The target is a bacterial integron gene cassette protein: MNYKVKLSLIVRDVDKTCFCSGSKELNLPFAPFSGLRLHEEMQVYTLAAVGWADHEQCFYGSIEISEELLPDGDLIDMDFLVETAKSTGWVGFNKIHKAQV

The starting antibody Fv, numbered sequentially along each chain: VH: QVQLVQSGAEVKKPGASVKVSCKGSGYTIFNDFIHWVRQAPGQRLEWIGEIFAAEGLTYYNQKFKGRVTLTVDISASTAYMELSSLRSEDTAVYYCARAIDTDDLPFVMDVWGQGTLVTVSS VL: DVVMTQSPLSLPVTPGEPASISCRSSQSVKDRRNKELLNWYLQKPGQSPQLLIYGASNRFSGVPDRFSGSGSGTDFTLKISRVEAEDVGVYYCMQLNIDVDTFGQGTKVEIK

Modelled complex:
């Protein structure tokens, strides 16, 4: 039995003043749940919000990741995170959005 | 077919508030942005703000400084715009629009609601 | 705010003739991938806006090929090769990349 899942990936800057978002569709042999870890080539994504869209007969879920300043001063920045996601089939990320509050 | 269906016309007095609804029909509002745009009689379109439904993240046009609140009820697939401290110059048609962001359609407002006339008069 | 300036503001046309609408932004509207986040909308009388062109030059699905967009940087143009009666309405350019999304003043196209 396969469950259709529509995922949203939110990438935030280190200060959480802006973000961009992308999406991916996949099928899972089990129902997704909050805390599920999705291992991809260079990134592990942890599902946060999970719900069921009855009209669309699919699950939806969100994932948030952020830029990371490493101890040696190197920054894992938004561009790197987005390109990594795109390399495994995530789409979108075409605009950087500001977030108030 | 994907539609955004808005609540009906409203007449308000100055100082009141209005809350306009925008229901997604044929899909669930979650992985998209809902934009709000208004048009006063004979005037250009004016952007009010946007909300990213999955996280409730908002960004407002500063012109509306604390008078506008955008929310989404995902379970009802409905976005809301509330505008407070209404003035006569807030008389306009208010539209919601969804924005999709794919490699083929990079962040475009492809589906618009039918508009909600809000009239502010004494 | 990015100011979007359209010209002309009023454009009466004879059916079958071309129309050209200019849009200038006060600053470049390129996104992080060096693509123009500049869209054109048509608002027909009594209707909500509808998307015609996105990314300065890409026709949205179902839009007739008589509509074309061009331009880059700060100068953009919408052309209608042969205006039809159904093309009457107000045309807006819009930038959606920089801060607050902003629209041009609109260009009213009508049959004379």
């Amino acid at each position: 039995m396969n469950y259709k899942v529509k995922l949203s990936l939110i990438v935030r800057d280190v200060d959480k003043t802006c973000f961009c978002s992308g999406s991916k569709e996949l099928n899972l042999p089990f129902a997704p749940f909050s805390g599920l870890r999705l291992h991809e080539e260079m990134q592990v994504y942890t599902l946060a919000a999970v719900g069921w869209a009855d009209h669309e007969q699919c699950f939806y879920g969100s994932i948030e990741i952020s830029e990371e300043l490493l101890p040696d001063g190197d920054l894992i920045d938004m561009d790197f995170l987005v390109e990594t996601a795109k390399s495994t089939g995530w789409v979108g990320f075409n605009k950087i959005h500001k977030a108030q509050v | 077919q994907v539609q955004l269906v808005q609540s009906g016309a409203e007449v308000k007095k100055p100082g009141a508030s209005v809350k306009v609804s925008c229901k997604g029909s044929g899909y669930t509002i979650f992985n998209d942005f809902i934009h709000w745009v208004r048009q006063a009689p004979g005037q250009r379109l004016e952007w009010i703000g946007e909300i990213f439904a999955a996280e409730g993240l908002t960004y407002y046009n500063q012109k509306f400084k604390g008078r506008v609140t955008l929310t989404v009820d995902i379970s009802a697939s409905t976005a809301y715009m509330e505008l407070s401290s209404l003035r006569s110059e807030d008389t306009a048609v208010y539209y919601c629009a969804r924005a999709i962001d794919t490699d083929d359609l990079p962040f475009v407002m492809d589906v618009w609601g039918q508009g909600t006339l809000v009239t502010v008069s004494s | 705010d990015v100011v979007m300036t359209q010209s002309p503001l009023s454009l009466p046309v004879t059916p079958g003739e071309p129309a050209s609408i200019s849009c200038r932004s006060s600053q470049s509207v390129k996104d992080r991938r060096n693509k123009e986040l500049l869209n054109w909308y048509l608002q027909k009388p009594g209707q909500s806006p509808q998307l015609l062109i996105y990314g300065a030059s890409n026709r949205f699905s179902g839009v007739p090929d008589r509509f074309s967009g061009s331009g880059s940087g700060t100068d953009f143009t919408l052309k209608i090769s042969r205006v039809e009666a159904e093309d009457v309405g107000v045309y807006y350019c819009m930038q959606l990349n920089i801060d607050v999304d902003t629209f041009g003043q609109g260009t009213k196209v009508e049959i004379k």

All structures and outcomes here are computed predictions, not laboratory measurements.

Is heavy-chain I100R with light-chain R32K/L96E predicted to be a better binder than its parent, the starting design? I100 has no lasting contact, R32 salt-bridges target D79 and rests against I96, and L96's backbone hydrogen-bonds target K95.

No, they are predicted to be on par, so the parent stays. R100 and K32 make no lasting contact. E96 adds a salt bridge to target K95 while light-chain D101 loses its own, suggesting that the lysine merely changes partners.

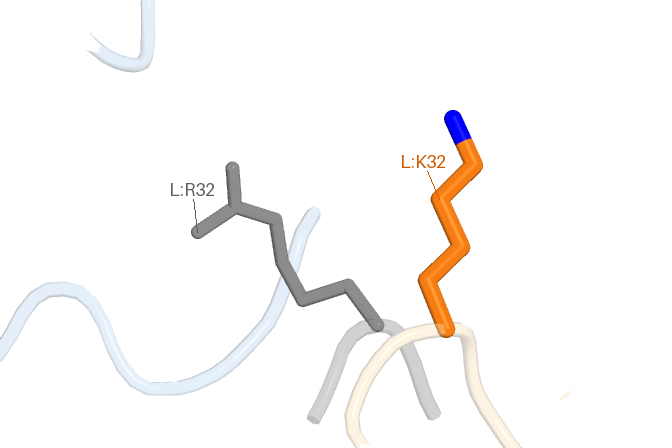
Light-chain R32K, old side chain gray and new orange, with no target residue (blue in other close-ups) near enough to draw. Each close-up shows one of several predicted models, with close polar atoms joined by dashes; the description keeps to bonds found in a majority of the models.

Is the parent improved by heavy-chain G26A/N31I/T102Q? N31 packs against and hydrogen-bonds target S8, while the G26 and T102 backbones bond to target H55 and N94, respectively.

It appears not; predicted binding hardly changes. A26 only grazes target H55, I31 still packs against S8, and Q102 keeps the backbone bond. The lost hydrogen bonds seem dispensable in this combination.

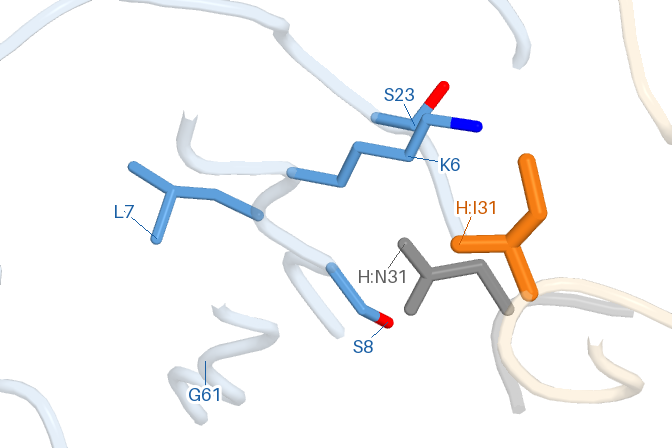
Heavy-chain N31I beside target K6, L7 and S8.

Is heavy-chain F30I/E50N/L57W/D103F expected to hold the target more firmly? F30 lies across target Y60, G61 and S62, E50 hydrogen-bonds target H97, and L57 and D103 touch target F19 and V91, respectively.

No, far less firmly, by prediction. W57 spreads onto target I10 and R12, but I30 keeps only target Y60, N50 loses its bond, and F103 scarcely reaches V91. Losing the broad ring at position 30 is a plausible cause, though no edit is isolated.

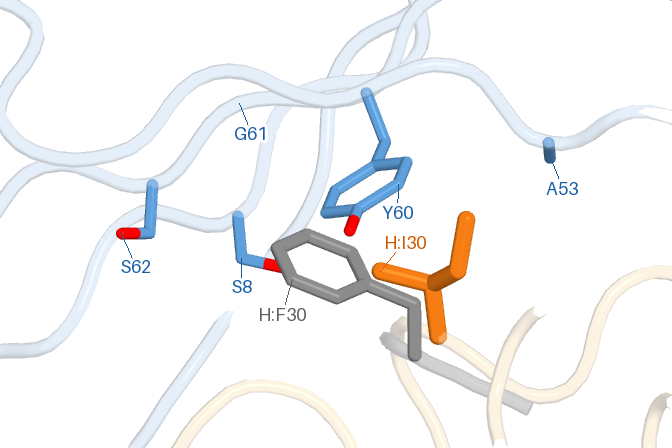
Heavy-chain F30I beside target Y60, G61 and S62.

Up, down or flat: computed binding after heavy-chain F33T/F52N/F107E with light-chain R32H? The phenylalanines collectively cover target I10, F19, S21, K95 and H97, and R32 meets target D79 and I96.

Flat, in the prediction. T33 grazes target H97, N52 retains only F19, and H32 only I96. E107 packs against target K95 and hydrogen-bonds H97, which may offset the lost aromatic packing.

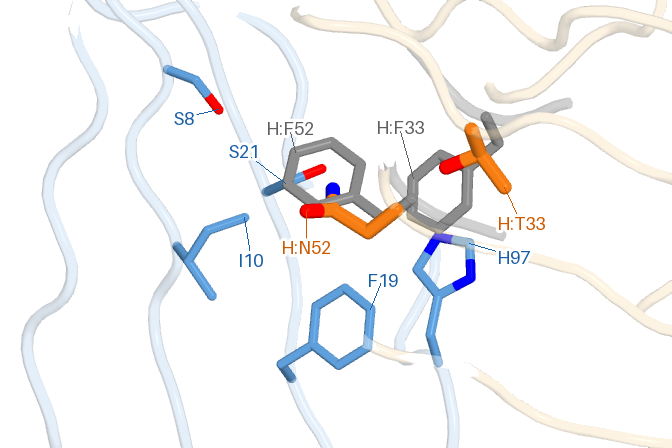
Heavy-chain F33T/F52N near target I10, F19, S21 and H97.

Is the design with heavy-chain F30R/T102Q and light-chain R33G/D101I better than the parent? F30 covers target Y60 through S62. T102 and R33 hydrogen-bond target N94, with R33 also near the like-charged K86, and light-chain D101 salt-bridges target K95.

No, it is predicted to be a poorer binder. R30 packs only against target Y60, and those hydrogen bonds and the salt bridge disappear. Replacing F30 again accompanies a decline, although the polar losses could also explain it.

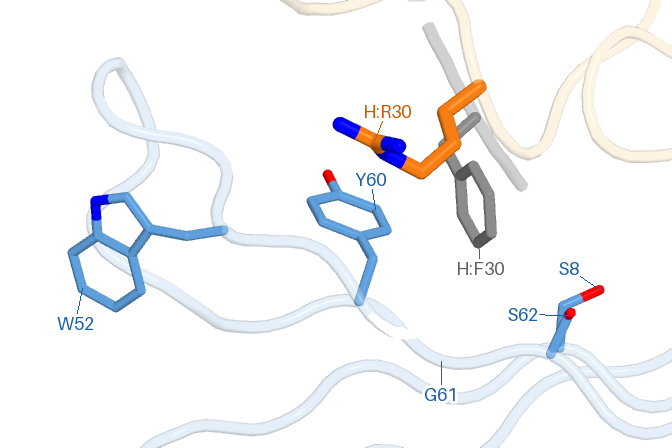
Heavy-chain F30R beside target Y60, G61 and S62.

Does heavy-chain E55A/L57I with light-chain R32K/A56V improve the binder? E55 touches target I10 and hydrogen-bonds S62, but sits near the acidic E64. L57 touches target F19, R32 meets target D79 and I96, and A56 has no lasting contact.

It appears so; predicted binding improves, and this design becomes the parent. A55 keeps target I10, while I57 reaches target R12 and A99 as well as F19. K32 retains only I96, and V56 stays out of contact. Relief of charge repulsion and broader packing are the likely benefits.

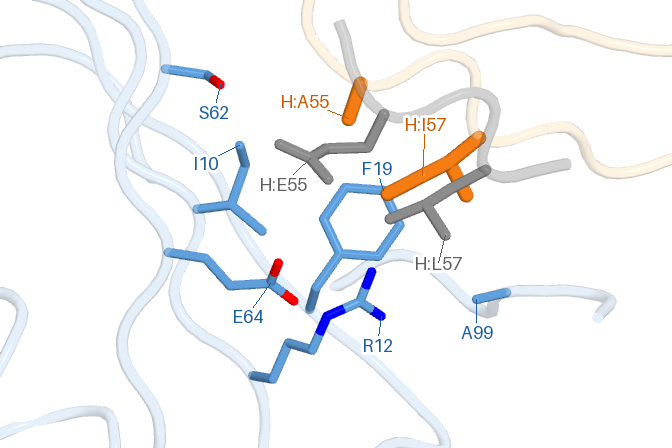
Heavy-chain E55A/L57I among target I10, R12, F19, E64 and A99.

Is the target predicted to be bound more firmly after heavy-chain A55K/I57L/T102N/F107I? A55 touches target I10, I57 covers target R12, F19 and A99, T102 grazes target N94, and F107 lies against target K95 and H97.

No, about as firmly, as modelled. K55 gains a salt bridge to target E64 and N102 a backbone bond to N94, but L57 loses target A99 and I107 loses H97. Gains and losses may cancel.

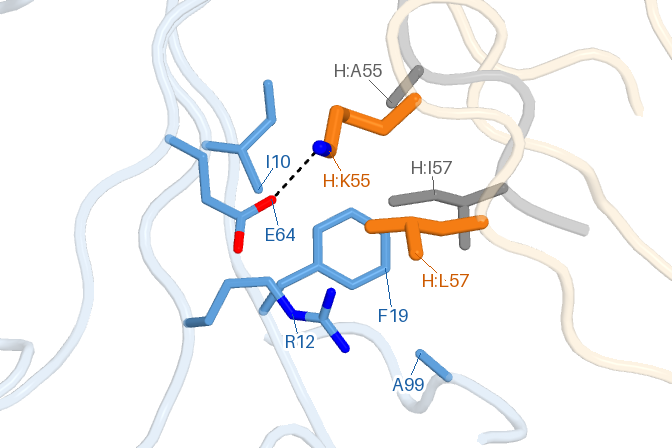
Heavy-chain A55K/I57L near target I10, R12, F19 and E64.

Does modelled binding go up, go down or stay flat with heavy-chain T58Y/Y59Q/D101A/D103V? T58 bonds backbone to backbone with target Q100, Y59 lies against target K98 and Q100, and D103 touches target V91. D101 nestles against target G92 and N94, hydrogen-bonding the F93 and N94 backbones and the N94 side chain.

Predicted binding goes sharply down. V103 keeps target V91 and Q59 keeps Q100, but Y58 and A101 make only glancing contacts. Alanine's side chain cannot hydrogen-bond, so losing the D101 network is the leading suspect.

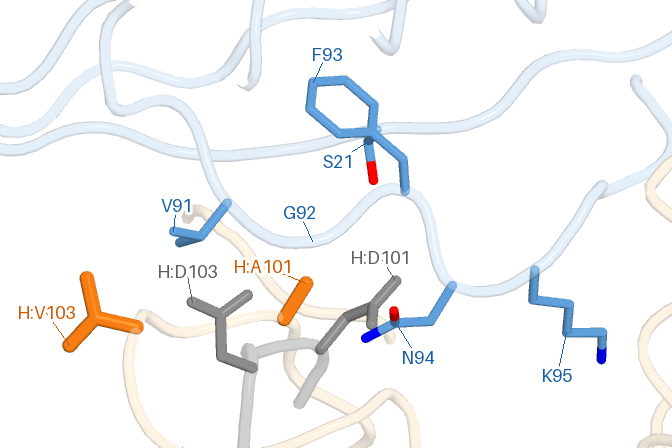
Heavy-chain D101A/D103V beside target V91, G92, F93 and N94.

Is heavy-chain F33Y/E50W/Y59Q/D101S expected to be a better binder than the parent? F33 touches target F19 and H97, E50 now only grazes target K95 and H97, Y59 meets target K98 and Q100, and D101 grips the target's G92–N94 stretch.

No, the prediction puts them level. S101 hydrogen-bonds target N94, Y33 bonds to target S21 and H97, W50 packs against target F19 and H97, and Q59 bonds to the target's K98 backbone. Serine may preserve enough of aspartate's role where alanine cannot, or the other new contacts may compensate.

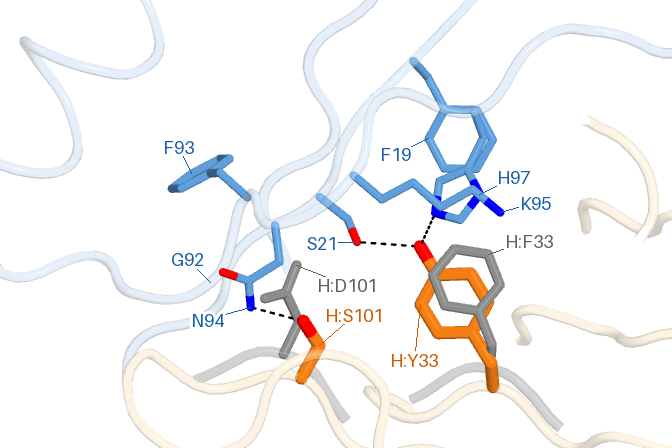
Heavy-chain F33Y/D101S near target S21, N94 and H97.

Is the parent improved by heavy-chain E50V/D103L/F107N? E50 skims target K95 and H97, F107 packs against both, and D103 touches target V91.

Apparently not; computed binding stays about the same. V50 has no lasting contact, L103 keeps target V91, and N107 keeps its neighbours while adding a hydrogen bond to H97. Neither acidic side chain seems essential.

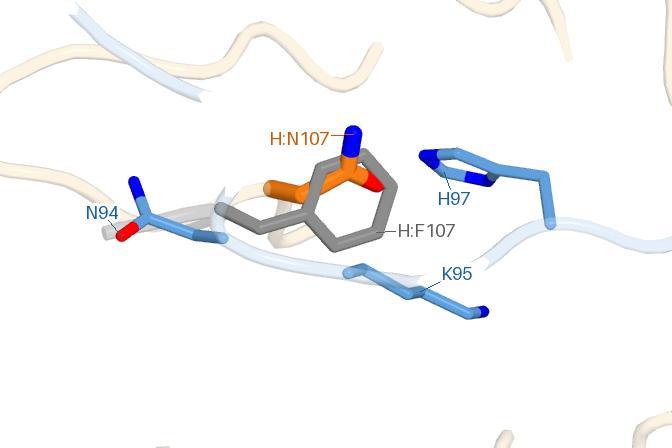
Heavy-chain F107N beside target N94, K95 and H97.

Is heavy-chain F107L with light-chain R33Y/N34G expected to leave the target more firmly bound? F107 meets target K95 and H97, R33 now bonds to the target's F93 backbone and touches I96, and N34 has no lasting contact.

Yes, more firmly, by prediction, and this becomes the parent. L107 adds packing against target N94, Y33 hydrogen-bonds target D79, and G34 stays out of contact. Leucine may fit this target loop better, though the tyrosine could matter as much.

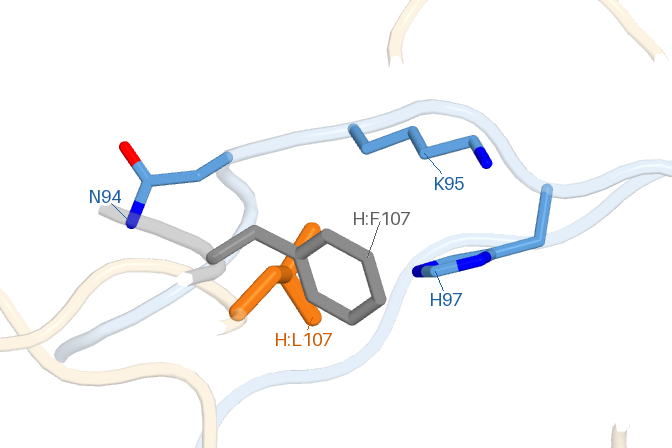
Heavy-chain F107L beside target N94, K95 and H97.

Up, down or flat after heavy-chain I57Y/P106Q with light-chain L96D? I57 covers target R12, F19 and A99, P106 rests on target N94, and L96's backbone bonds to target K95.

Down, in the prediction. Y57 adds a hydrogen bond to target E64 and D96 a salt bridge to K95, yet Q106 loses contact and heavy-chain L107 also leaves target N94. Packing around that asparagine may outweigh the added polar bonds.

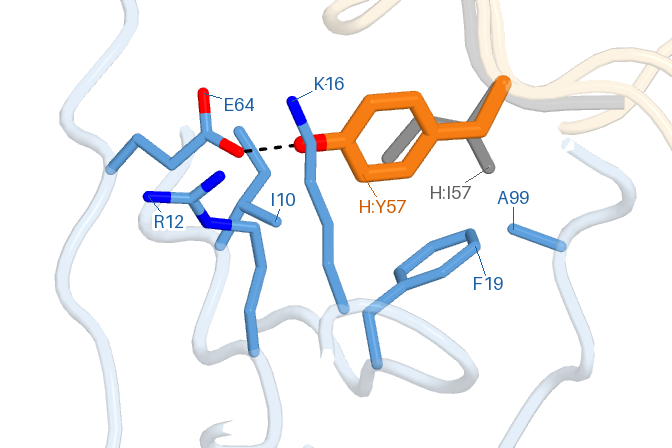
Heavy-chain I57Y among target R12, F19, E64 and A99.

Is heavy-chain Y27N/P106I with light-chain K32V expected to give a better binder? Y27 brushes target H55 and E56, P106 rests on target N94, and K32 lightly touches target D79 and I96.

No, it is predicted to be far poorer, and the binder shifts on the target. N27 packs against target E56, I106 merely grazes K95, and V32 loses contact. Heavy-chain T28 and N31 also lose packing against target A53 and S8. The rigid proline or bulky tyrosine may help hold its loop in shape.

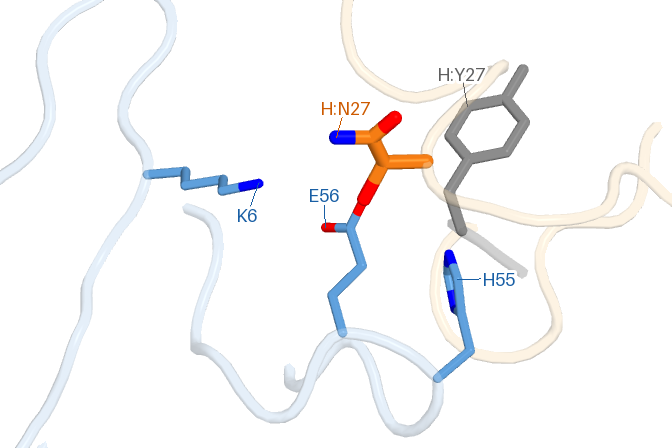
Heavy-chain Y27N near target K6, H55 and E56.

Is the binder improved by heavy-chain D104E/V108A with light-chain L96G/N97T? D104 and V108 have no lasting contact, L96's backbone bonds to target K95, and N97 brushes that same lysine.

It appears so; modelled binding improves, and these edits join the parent. The contacts are essentially unchanged and do not explain the gain. G96 keeps the backbone bond, which needs no side chain.

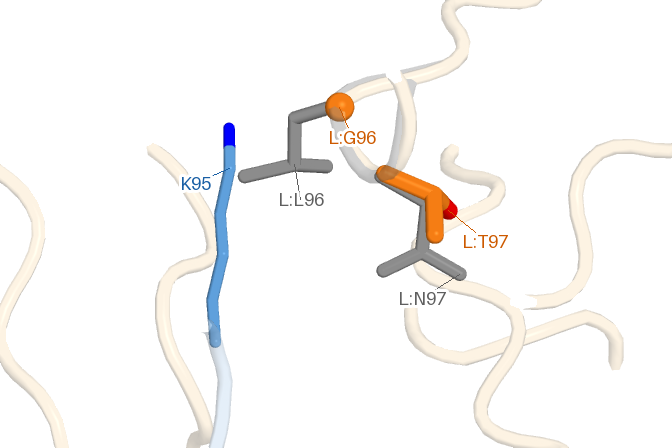
Light-chain L96G/N97T beside target K95.

Is the target expected to be held more firmly after heavy-chain Y27P/N31D/L107F with light-chain Y33W? Y27 brushes target H55 and E56, and N31 bonds to the target's L7 backbone and to S8, against which it also packs. L107 covers target N94, K95 and H97, and Y33 touches and hydrogen-bonds target D79.

No, less firmly, according to the prediction. P27 packs against target E56, F107 keeps leucine's contacts, and W33 keeps the D79 bond while reaching target C20, M78 and I96. However, D31 retains only the S8 bond, and light-chain D99 loses its salt bridge to target K98. These losses may outweigh the larger ring's packing.

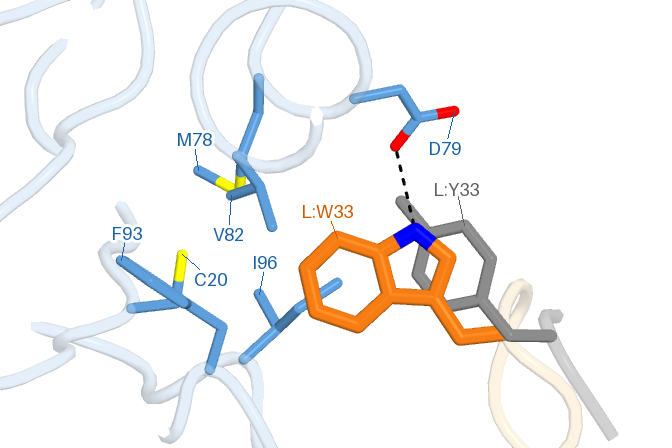
Light-chain Y33W among target C20, M78, D79 and I96.

The best design carries heavy-chain E55A/L57I/D104E/F107L/V108A and light-chain R32K/R33Y/N34G/A56V/L96G/N97T. Its interface is confidently modelled, and it is predicted to bind far better than the start.

Its sequence: VH: QVQLVQSGAEVKKPGASVKVSCKGSGYTIFNDFIHWVRQAPGQRLEWIGEIFAAAGITYYNQKFKGRVTLTVDISASTAYMELSSLRSEDTAVYYCARAIDTDELPLAMDVWGQGTLVTVSS VL: DVVMTQSPLSLPVTPGEPASISCRSSQSVKDKYGKELLNWYLQKPGQSPQLLIYGVSNRFSGVPDRFSGSGSGTDFTLKISRVEAEDVGVYYCMQGTIDVDTFGQGTKVEIK

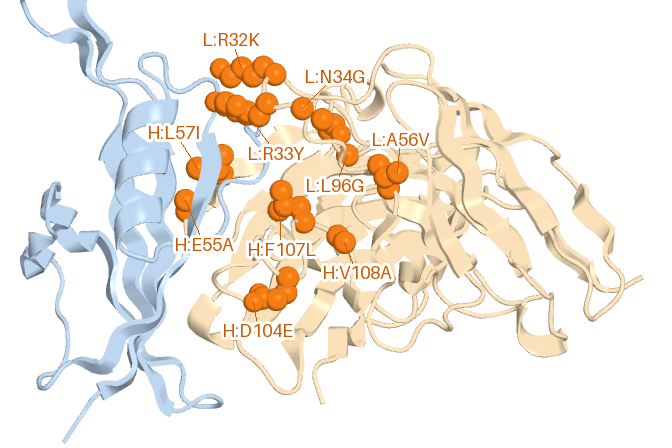
The final complex, target pale blue and binder pale orange, with side chains that differ from the start as orange spheres.

Because edits come in groups, each position's preference is an inference. Along the target's G92–K98 loop, the predictions favor a hydrogen-bonding side chain at heavy-chain 101, proline at 106 and leucine at 107. They also favor keeping light-chain D101 and D99 paired with target K95 and K98, with light-chain Y33 reaching target D79 nearby. On the target's strands, they favor heavy-chain F30 across target Y60 through S62, a non-acidic heavy-chain 55 near target E64, and heavy-chain I57 against target R12 and F19.

Heavy-chain 33 and 52 appear more tolerant. The predictions argue against replacing heavy-chain Y27, F30 or P106, stripping the hydrogen bonds from heavy-chain 101, or adding bulk and salt bridges at the expense of existing contacts.